Fitting a minibinder to a BON domain protein

A patch that mixes tyrosine rings and greasy side chains with glutamines and charges of both signs poses an awkward problem. A binder must cover the nonpolar parts while compensating any polar group that it strips of water. Here that patch lies on a mostly helical face of a BON domain protein from Thalassoglobus, and its partner is a helical minibinder of 64 residues. All structures and outcomes are computed, with nothing measured in the lab.

Target sequence: MAVLNLLNSPDKVRQPTKLNSAGQQICKSANAILNRQYVLGIQRLECLWENGKLTITGRVPLYYHKQLAQQLIMDANIGGIKLLVNEIEVC

Starting binder: MSEEIKKRLEEAKQTIKEMKEGGAPKEEAEKIVLRSLYFIPFESDEDKDQVKAELKSEIEKYQN

Co-folded model of the target and the binder:
């Protein structure tokens, strides 16, 4: 088991200096909600933040996944989101 | 009705079709698509009512 220190590289674990920004916290919360979905194509989606705008990105096989991801973020009642944009690609 | 609203309506109709084919309960499909209306920037009540009526019509086909 000689790989633990290589996987614990400081530059891999360290976050950028602005970890406490409200936008980064919002984005991290949204990503966590999507990434913990049990069975859906939603767990690989990623959110991006820009001055009040949260954009959901990624690819899913069903329109149902696209709509559900949007609803999951909405239901989480994450404060501070001025605009939620769904740019998920259905392929 | 704007092109963005038309796109959102078509996506909602596809969602209903997918959930129906996957055996999801009708009320679950209705809930997810009607709640999606919140994200649609309707310019008029007429457009909102038309979209809602079309989605309700698609949901009624769920039983047939």
């Amino acid at each position: 088991m000689a790989v633990l220190n290589l996987l614990n590289s400081p530059d891999k674990v360290r976050q950028p200096t602005k970890l406490n920004s409200a936008g980064q916290q919002i984005c991290k919360s949204a990503n966590a909600i999507l990434n913990r979905q049990y069975v859906l194509g939603i767990q690989r989606l990623e959110c991006l933040w820009e001055n009040g705008k949260l954009t959901i990105t990624g690819r899913v096989p069903l329109y149902y996944h696209k709509q559900l991801a949007q609803q999951l973020i909405m239901d989480a009642n994450i404060g501070g989101i001025k605009l939620l944009v769904n740019e998920i690609e259905v392929c | 009705m704007s092109e963005e609203i038309k796109k959102r309506l078509e996506e909602a109709k596809q969602t209903i079709k997918e959930m129906k084919e996957g055996g999801a309960p009708k009320e679950e499909a209705e809930k997810i698509v009607l709640r999606s209306l919140y994200f649609i920037p309707f310019e008029s009540d007429e457009d909102k009512d038309q979209v809602k009526a079309e989605l309700k019509s698609e949901i009624e086909k769920y039983q047939n």

The binder's first helix lies against target residues Leu62 to Gln67, while its second helix reaches across to target Met74, Asp75 and Leu84. Every mutation is in the binder. Each mutant is made from, and compared with, the current lead, meaning the best design so far.

Glu18Lys, in the first helix, makes the modelled interface deteriorate sharply. The glutamate rests against target Leu62 and Tyr63 and hydrogen-bonds to the backbone of Tyr63 and Tyr64. A carboxylate can accept hydrogen bonds from backbone NH groups and a charged lysine cannot, which may be why the mutant has no reliable placement on the target.

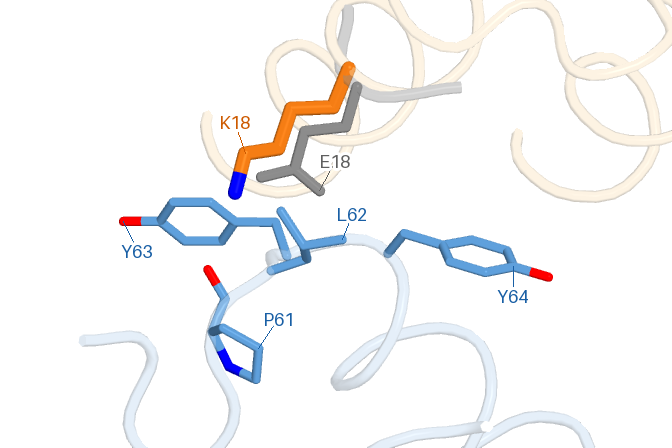
Glu18Lys is laid onto the lead's pose near target Leu62, Tyr63 and Tyr64, with the old side chain gray, the new one orange and target residues blue. Dashes in these pictures mark polar contacts in a single prediction; the text counts only contacts that most of the models share.

With Arg35Ser, in the second helix, predicted affinity is lower. Arginine forms a salt bridge with target Asp75, whereas serine makes no lasting contact, probably because it is too short to reach. Binder Ile32 also loses touch with target Leu68.

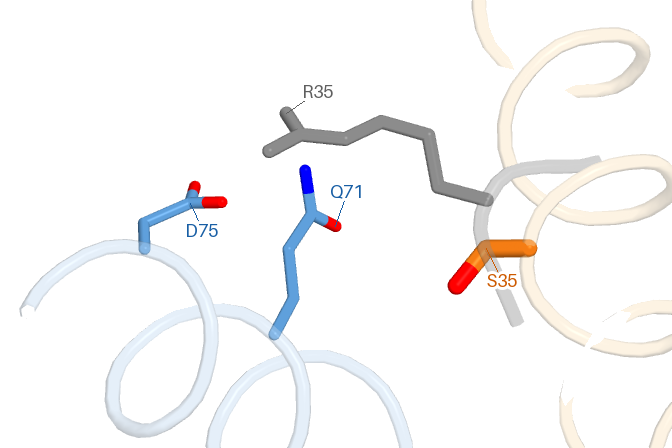
Arg35Ser is shown with target Gln71 and Asp75.

Arg35Met is strongly disfavored by the calculation. Methionine offers length but no charge to pair with target Asp75, and no dependable complex emerges. Together with the serine result, this suggests that the positive charge matters, though the contacts do not explain why methionine fares worse.

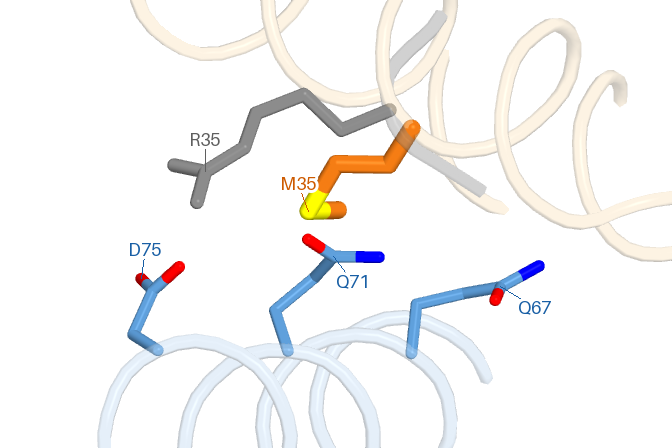
Arg35Met is overlaid on the lead's pose beside target Gln67, Gln71 and Asp75.

Gln63Phe leaves predicted affinity about the same. This position lies in the loop at the binder's tail, where neither side chain engages the target. A close approach between like charges, binder Lys7 and target Lys66, disappears without evident benefit, and the starting design remains the current lead.

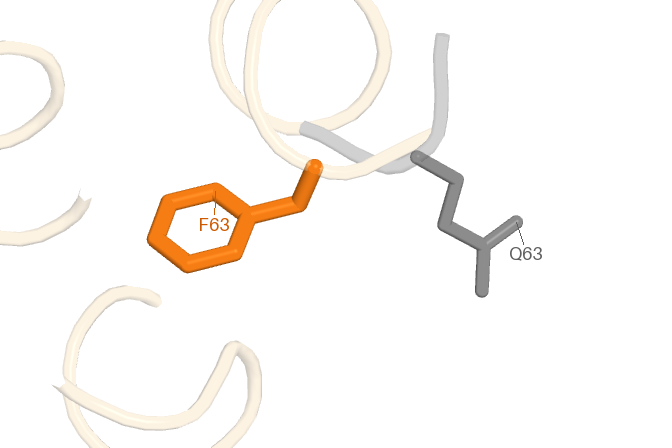
Gln63Phe is shown with no target residue near enough to draw.

With Glu11Met, in the first helix, the modelled interaction gets much weaker. Glu11 both leans on target Tyr63 and forms a salt bridge with Lys66. Methionine could in principle cover the ring, but the mutant's position becomes uncertain, so the lost charge pair is a likely cause.

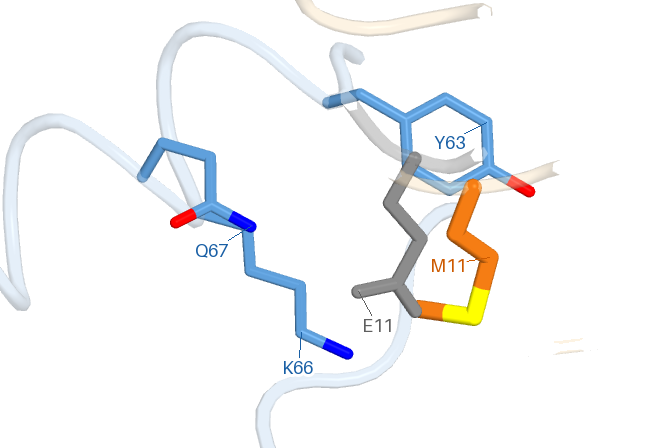
Glu11Met appears with target Tyr63, Lys66 and Gln67.

Glu18Ile gives a far lower predicted affinity, and the binder finds no convincing seat. Isoleucine might seem a natural neighbor for target Leu62 and Tyr63, but its side chain cannot hydrogen-bond to their loop and helix. Since a neutral residue fails here as a positive one does, the likeliest common cause is the loss of glutamate's bonds to the Tyr63 and Tyr64 backbone.

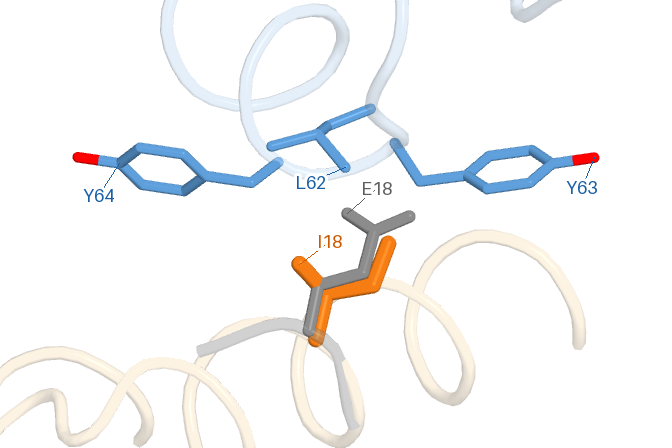
Glu18Ile is superimposed on the lead's pose by target Leu62, Tyr63 and Tyr64.

Arg8Ile, also in the first helix, causes the modelled interface to deteriorate severely. Arg8 only grazes target Gln70 and Asn86, yet the mutant cannot be placed with confidence. Such faint contacts do not account for so large an effect.

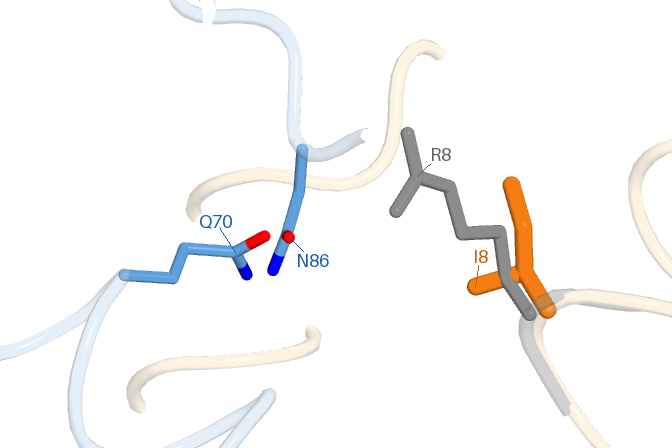
Arg8Ile is laid onto the lead's pose near target Gln70 and Asn86.

With Ala12Leu, the modelled interface improves. From the first helix, alanine hardly reaches target Gln67, while leucine settles against it. Binder Ser36 also gains a hydrogen bond to that glutamine, and binder Lys7 no longer sits close to target Lys66. The larger side chain plausibly fills spare room and steadies Gln67 for its polar partner. This mutant becomes the current lead.

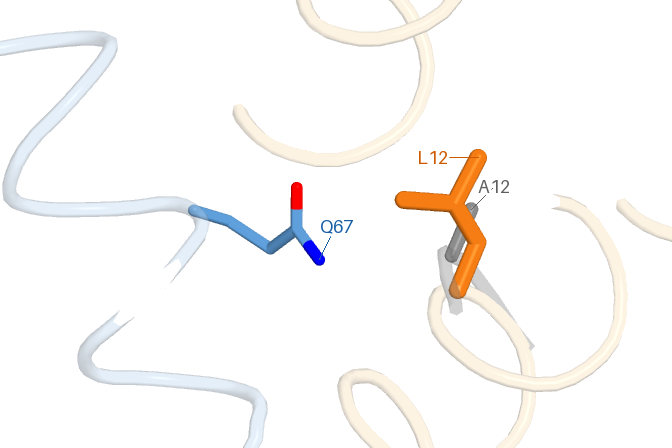
Ala12Leu is shown beside target Gln67.

Gln63Phe, now made on the new lead, is neither favored nor disfavored by the calculation. The tail position again has no lasting contact with either side chain, so the ring presumably has nothing to cover. Glutamine stays.

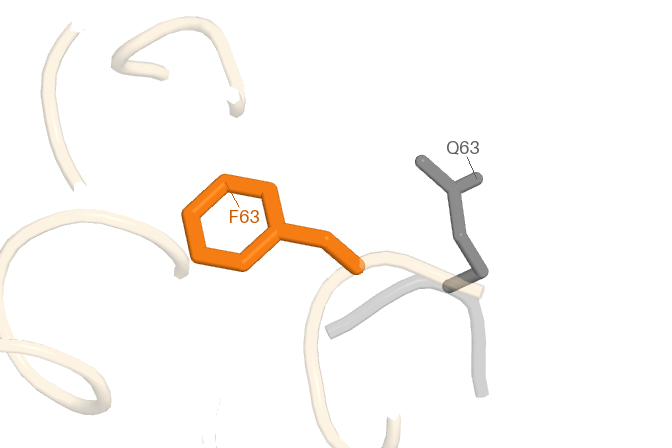
Gln63Phe appears with no target residue within drawing range.

Ile5Val leaves the modelled interaction essentially unchanged. Neither residue holds a contact with the target from this spot early in the first helix. Binder Glu11 picks up some packing against target Lys66, to no clear advantage, and the mutation is not kept.

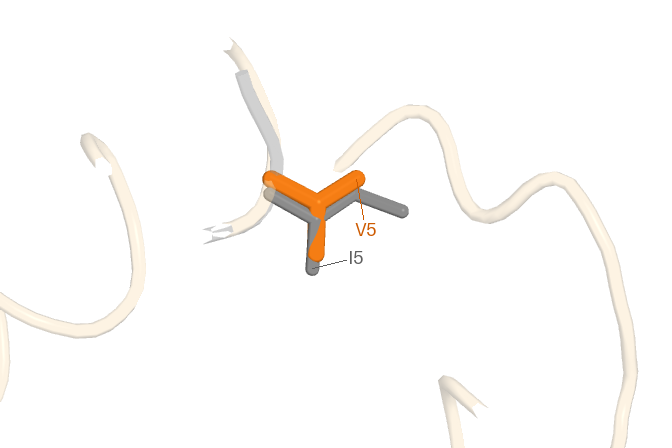
Ile5Val is shown without target residues, as none is close enough.

Predicted affinity is much lower for Ile32Arg. Isoleucine, in the second helix, nestles among target Tyr64, Gln67 and Leu68, and with arginine there is no trustworthy arrangement of the two chains. Forcing a long, charged group into this largely nonpolar space probably brings both crowding and a cost for shedding water.

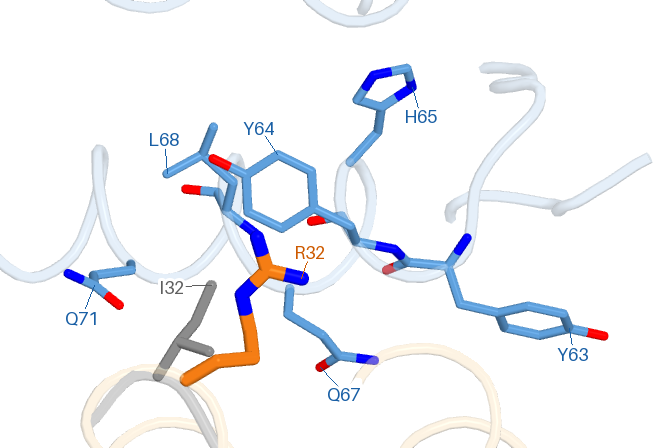
Ile32Arg is overlaid on the lead's pose among target Tyr64, Gln67, Leu68 and Gln71.

Ala24His makes the modelled interaction stronger. In the loop between the first two helices, alanine has no regular contact with the target, but histidine reaches Tyr64. That tyrosine already meets binder Thr15, Met19 and Ile32, and the flat imidazole ring likely covers more of it. The current lead now carries Leu12 and His24.

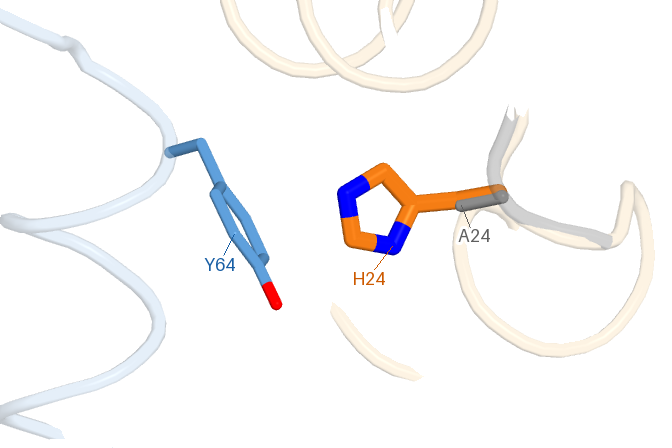
Ala24His is shown next to target Tyr64.

With Gln14Met, predicted affinity holds roughly level. Both side chains lie against target Tyr63 from the first helix, which suggests that this contact depends more on reach than on the amide. The current lead keeps Gln14.

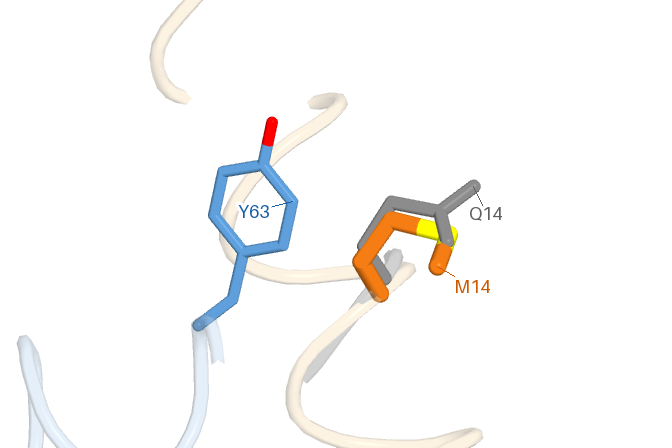
Gln14Met appears alongside target Tyr63.

The combination of Glu11Asp, Glu18Lys and Phe39Tyr is heavily disfavored by the calculation, with no well-defined complex. Aspartate shortens the acid that pairs with target Lys66, and lysine removes the acceptor for the target backbone. Tyrosine adds a hydroxyl to the second-helix ring that covers target Gln70, Met74 and Leu84. Glu18Lys is very damaging alone in the starting design and could explain the result, so the other two cannot be judged.

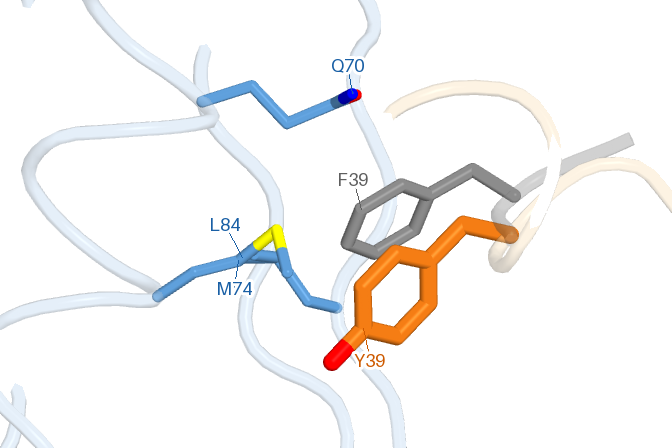
Phe39Tyr is laid onto the lead's pose with target Gln70, Met74 and Leu84.

When Glu11Thr, His24Asp and Glu28Asp come together, the modelled interface deteriorates greatly, and the binder's placement is unreliable. Threonine cannot keep the salt bridge to target Lys66, Asp24 gives up the ring against target Tyr64, and Asp28 shortens a second-helix residue that only brushes the same tyrosine. The first two losses fit earlier results, but the blame cannot be divided.

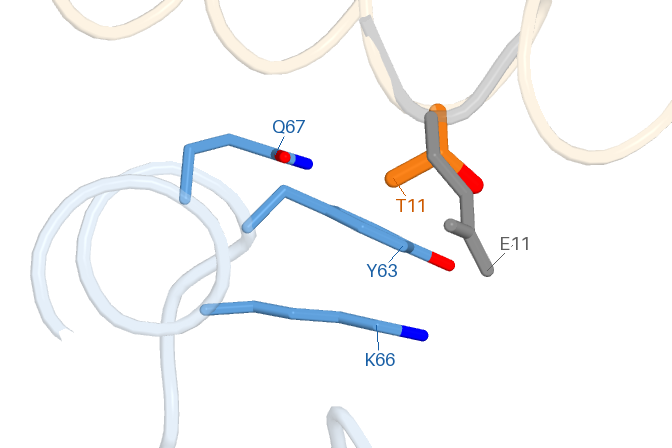
Glu11Thr is superimposed on the lead's pose near target Tyr63, Lys66 and Gln67.

With Ile32Leu, Arg35Lys and Phe39Asn together, predicted affinity is higher. In the lead they are made from, Ile32 touches target Tyr64, Gln67, Leu68 and Gln71, and leucine keeps all but Leu68. Lysine preserves both arginine's salt bridge to target Asp75 and its packing against Gln71.

The chemistry changes most at position 39. Phenylalanine lies over target Gln70, Met74 and Leu84, whereas asparagine stays against Gln70 and hydrogen-bonds to it and to the backbone of Leu84. These bonds may outweigh the lost nonpolar contact and the loss of binder Ser36's hydrogen bond to target Gln67, but no mutant isolates any of the three changes. All three pass into the current lead.

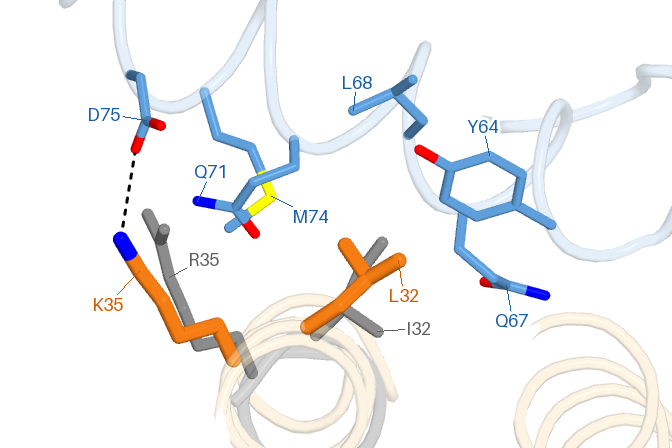
Ile32Leu and Arg35Lys are shown with target Tyr64, Gln67, Leu68, Gln71, Met74 and Asp75.

Glu60Asp makes no real difference to the modelled interface. Neither acid engages the target from this position in the third helix. Binder Arg8 comes near the like-charged target Lys66 without apparent penalty, and the current lead stands.

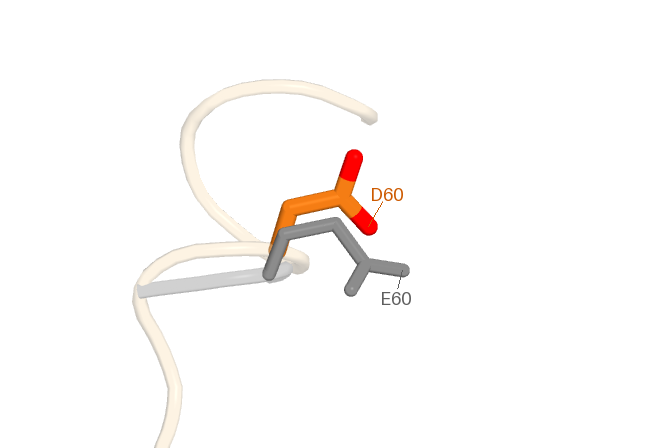
Glu60Asp is shown with no target residue close enough to include.

Gln14Met, Lys48Phe and Gln63Phe together leave predicted affinity about where it is. Methionine again takes over glutamine's contact with target Tyr63, while positions 48, in the third helix, and 63, in the tail, make no lasting contact before or after. Binder Asn39 gains some packing against target Met74, with no evident benefit. None of these mutations is kept.

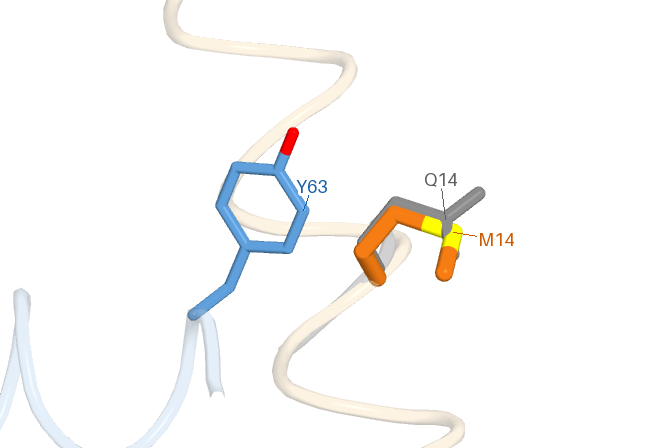
Gln14Met is shown against target Tyr63.

The best design overall carries Ala12Leu, Ala24His, Ile32Leu, Arg35Lys and Phe39Asn. The calculation favors it by a wide margin over the start, and its interface is predicted with confidence.

Final binder: MSEEIKKRLEELKQTIKEMKEGGHPKEEAEKLVLKSLYNIPFESDEDKDQVKAELKSEIEKYQN

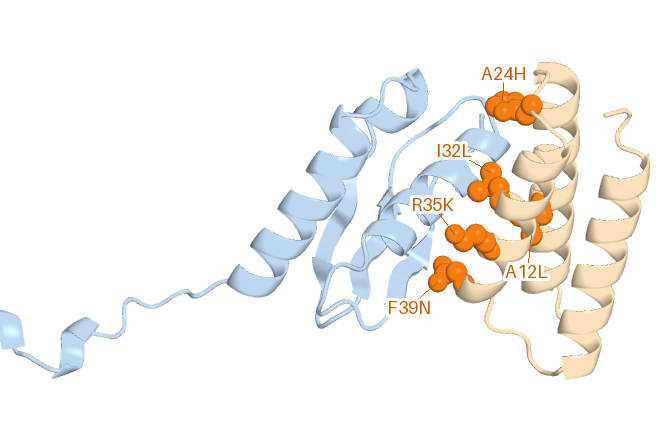
The whole final complex has the target in pale blue and the binder in pale orange, with side chains that differ from the start as orange spheres.

Against this target, the predictions favor a binder that combines specific polar anchors with close packing. The first helix does best with glutamate at 18, for the backbone of target Tyr63 and Tyr64, and glutamate at 11, for Tyr63 and Lys66. The second helix does best with a long, positive side chain at 35, arginine or lysine, facing target Asp75.

For packing, the predictions favor leucine at 12 against target Gln67, histidine at 24 against Tyr64, and an aliphatic residue such as isoleucine or leucine at 32. Binder Thr15 and Met19 contribute contacts too, though neither is varied, and position 14 accepts glutamine or methionine. Asparagine at 39 offers hydrogen bonds to target Gln70 and the Leu84 backbone, but is seen only in company with Leu32 and Lys35.

The calculation disfavors neutralizing the charges at 11, 18 or 35, reversing the one at 18, or putting arginine at 32. It also disfavors trading Arg8 for isoleucine, for reasons that remain unclear. Mutations away from the contact surface, at binder positions 5, 48, 60 and 63, bring no predicted gain.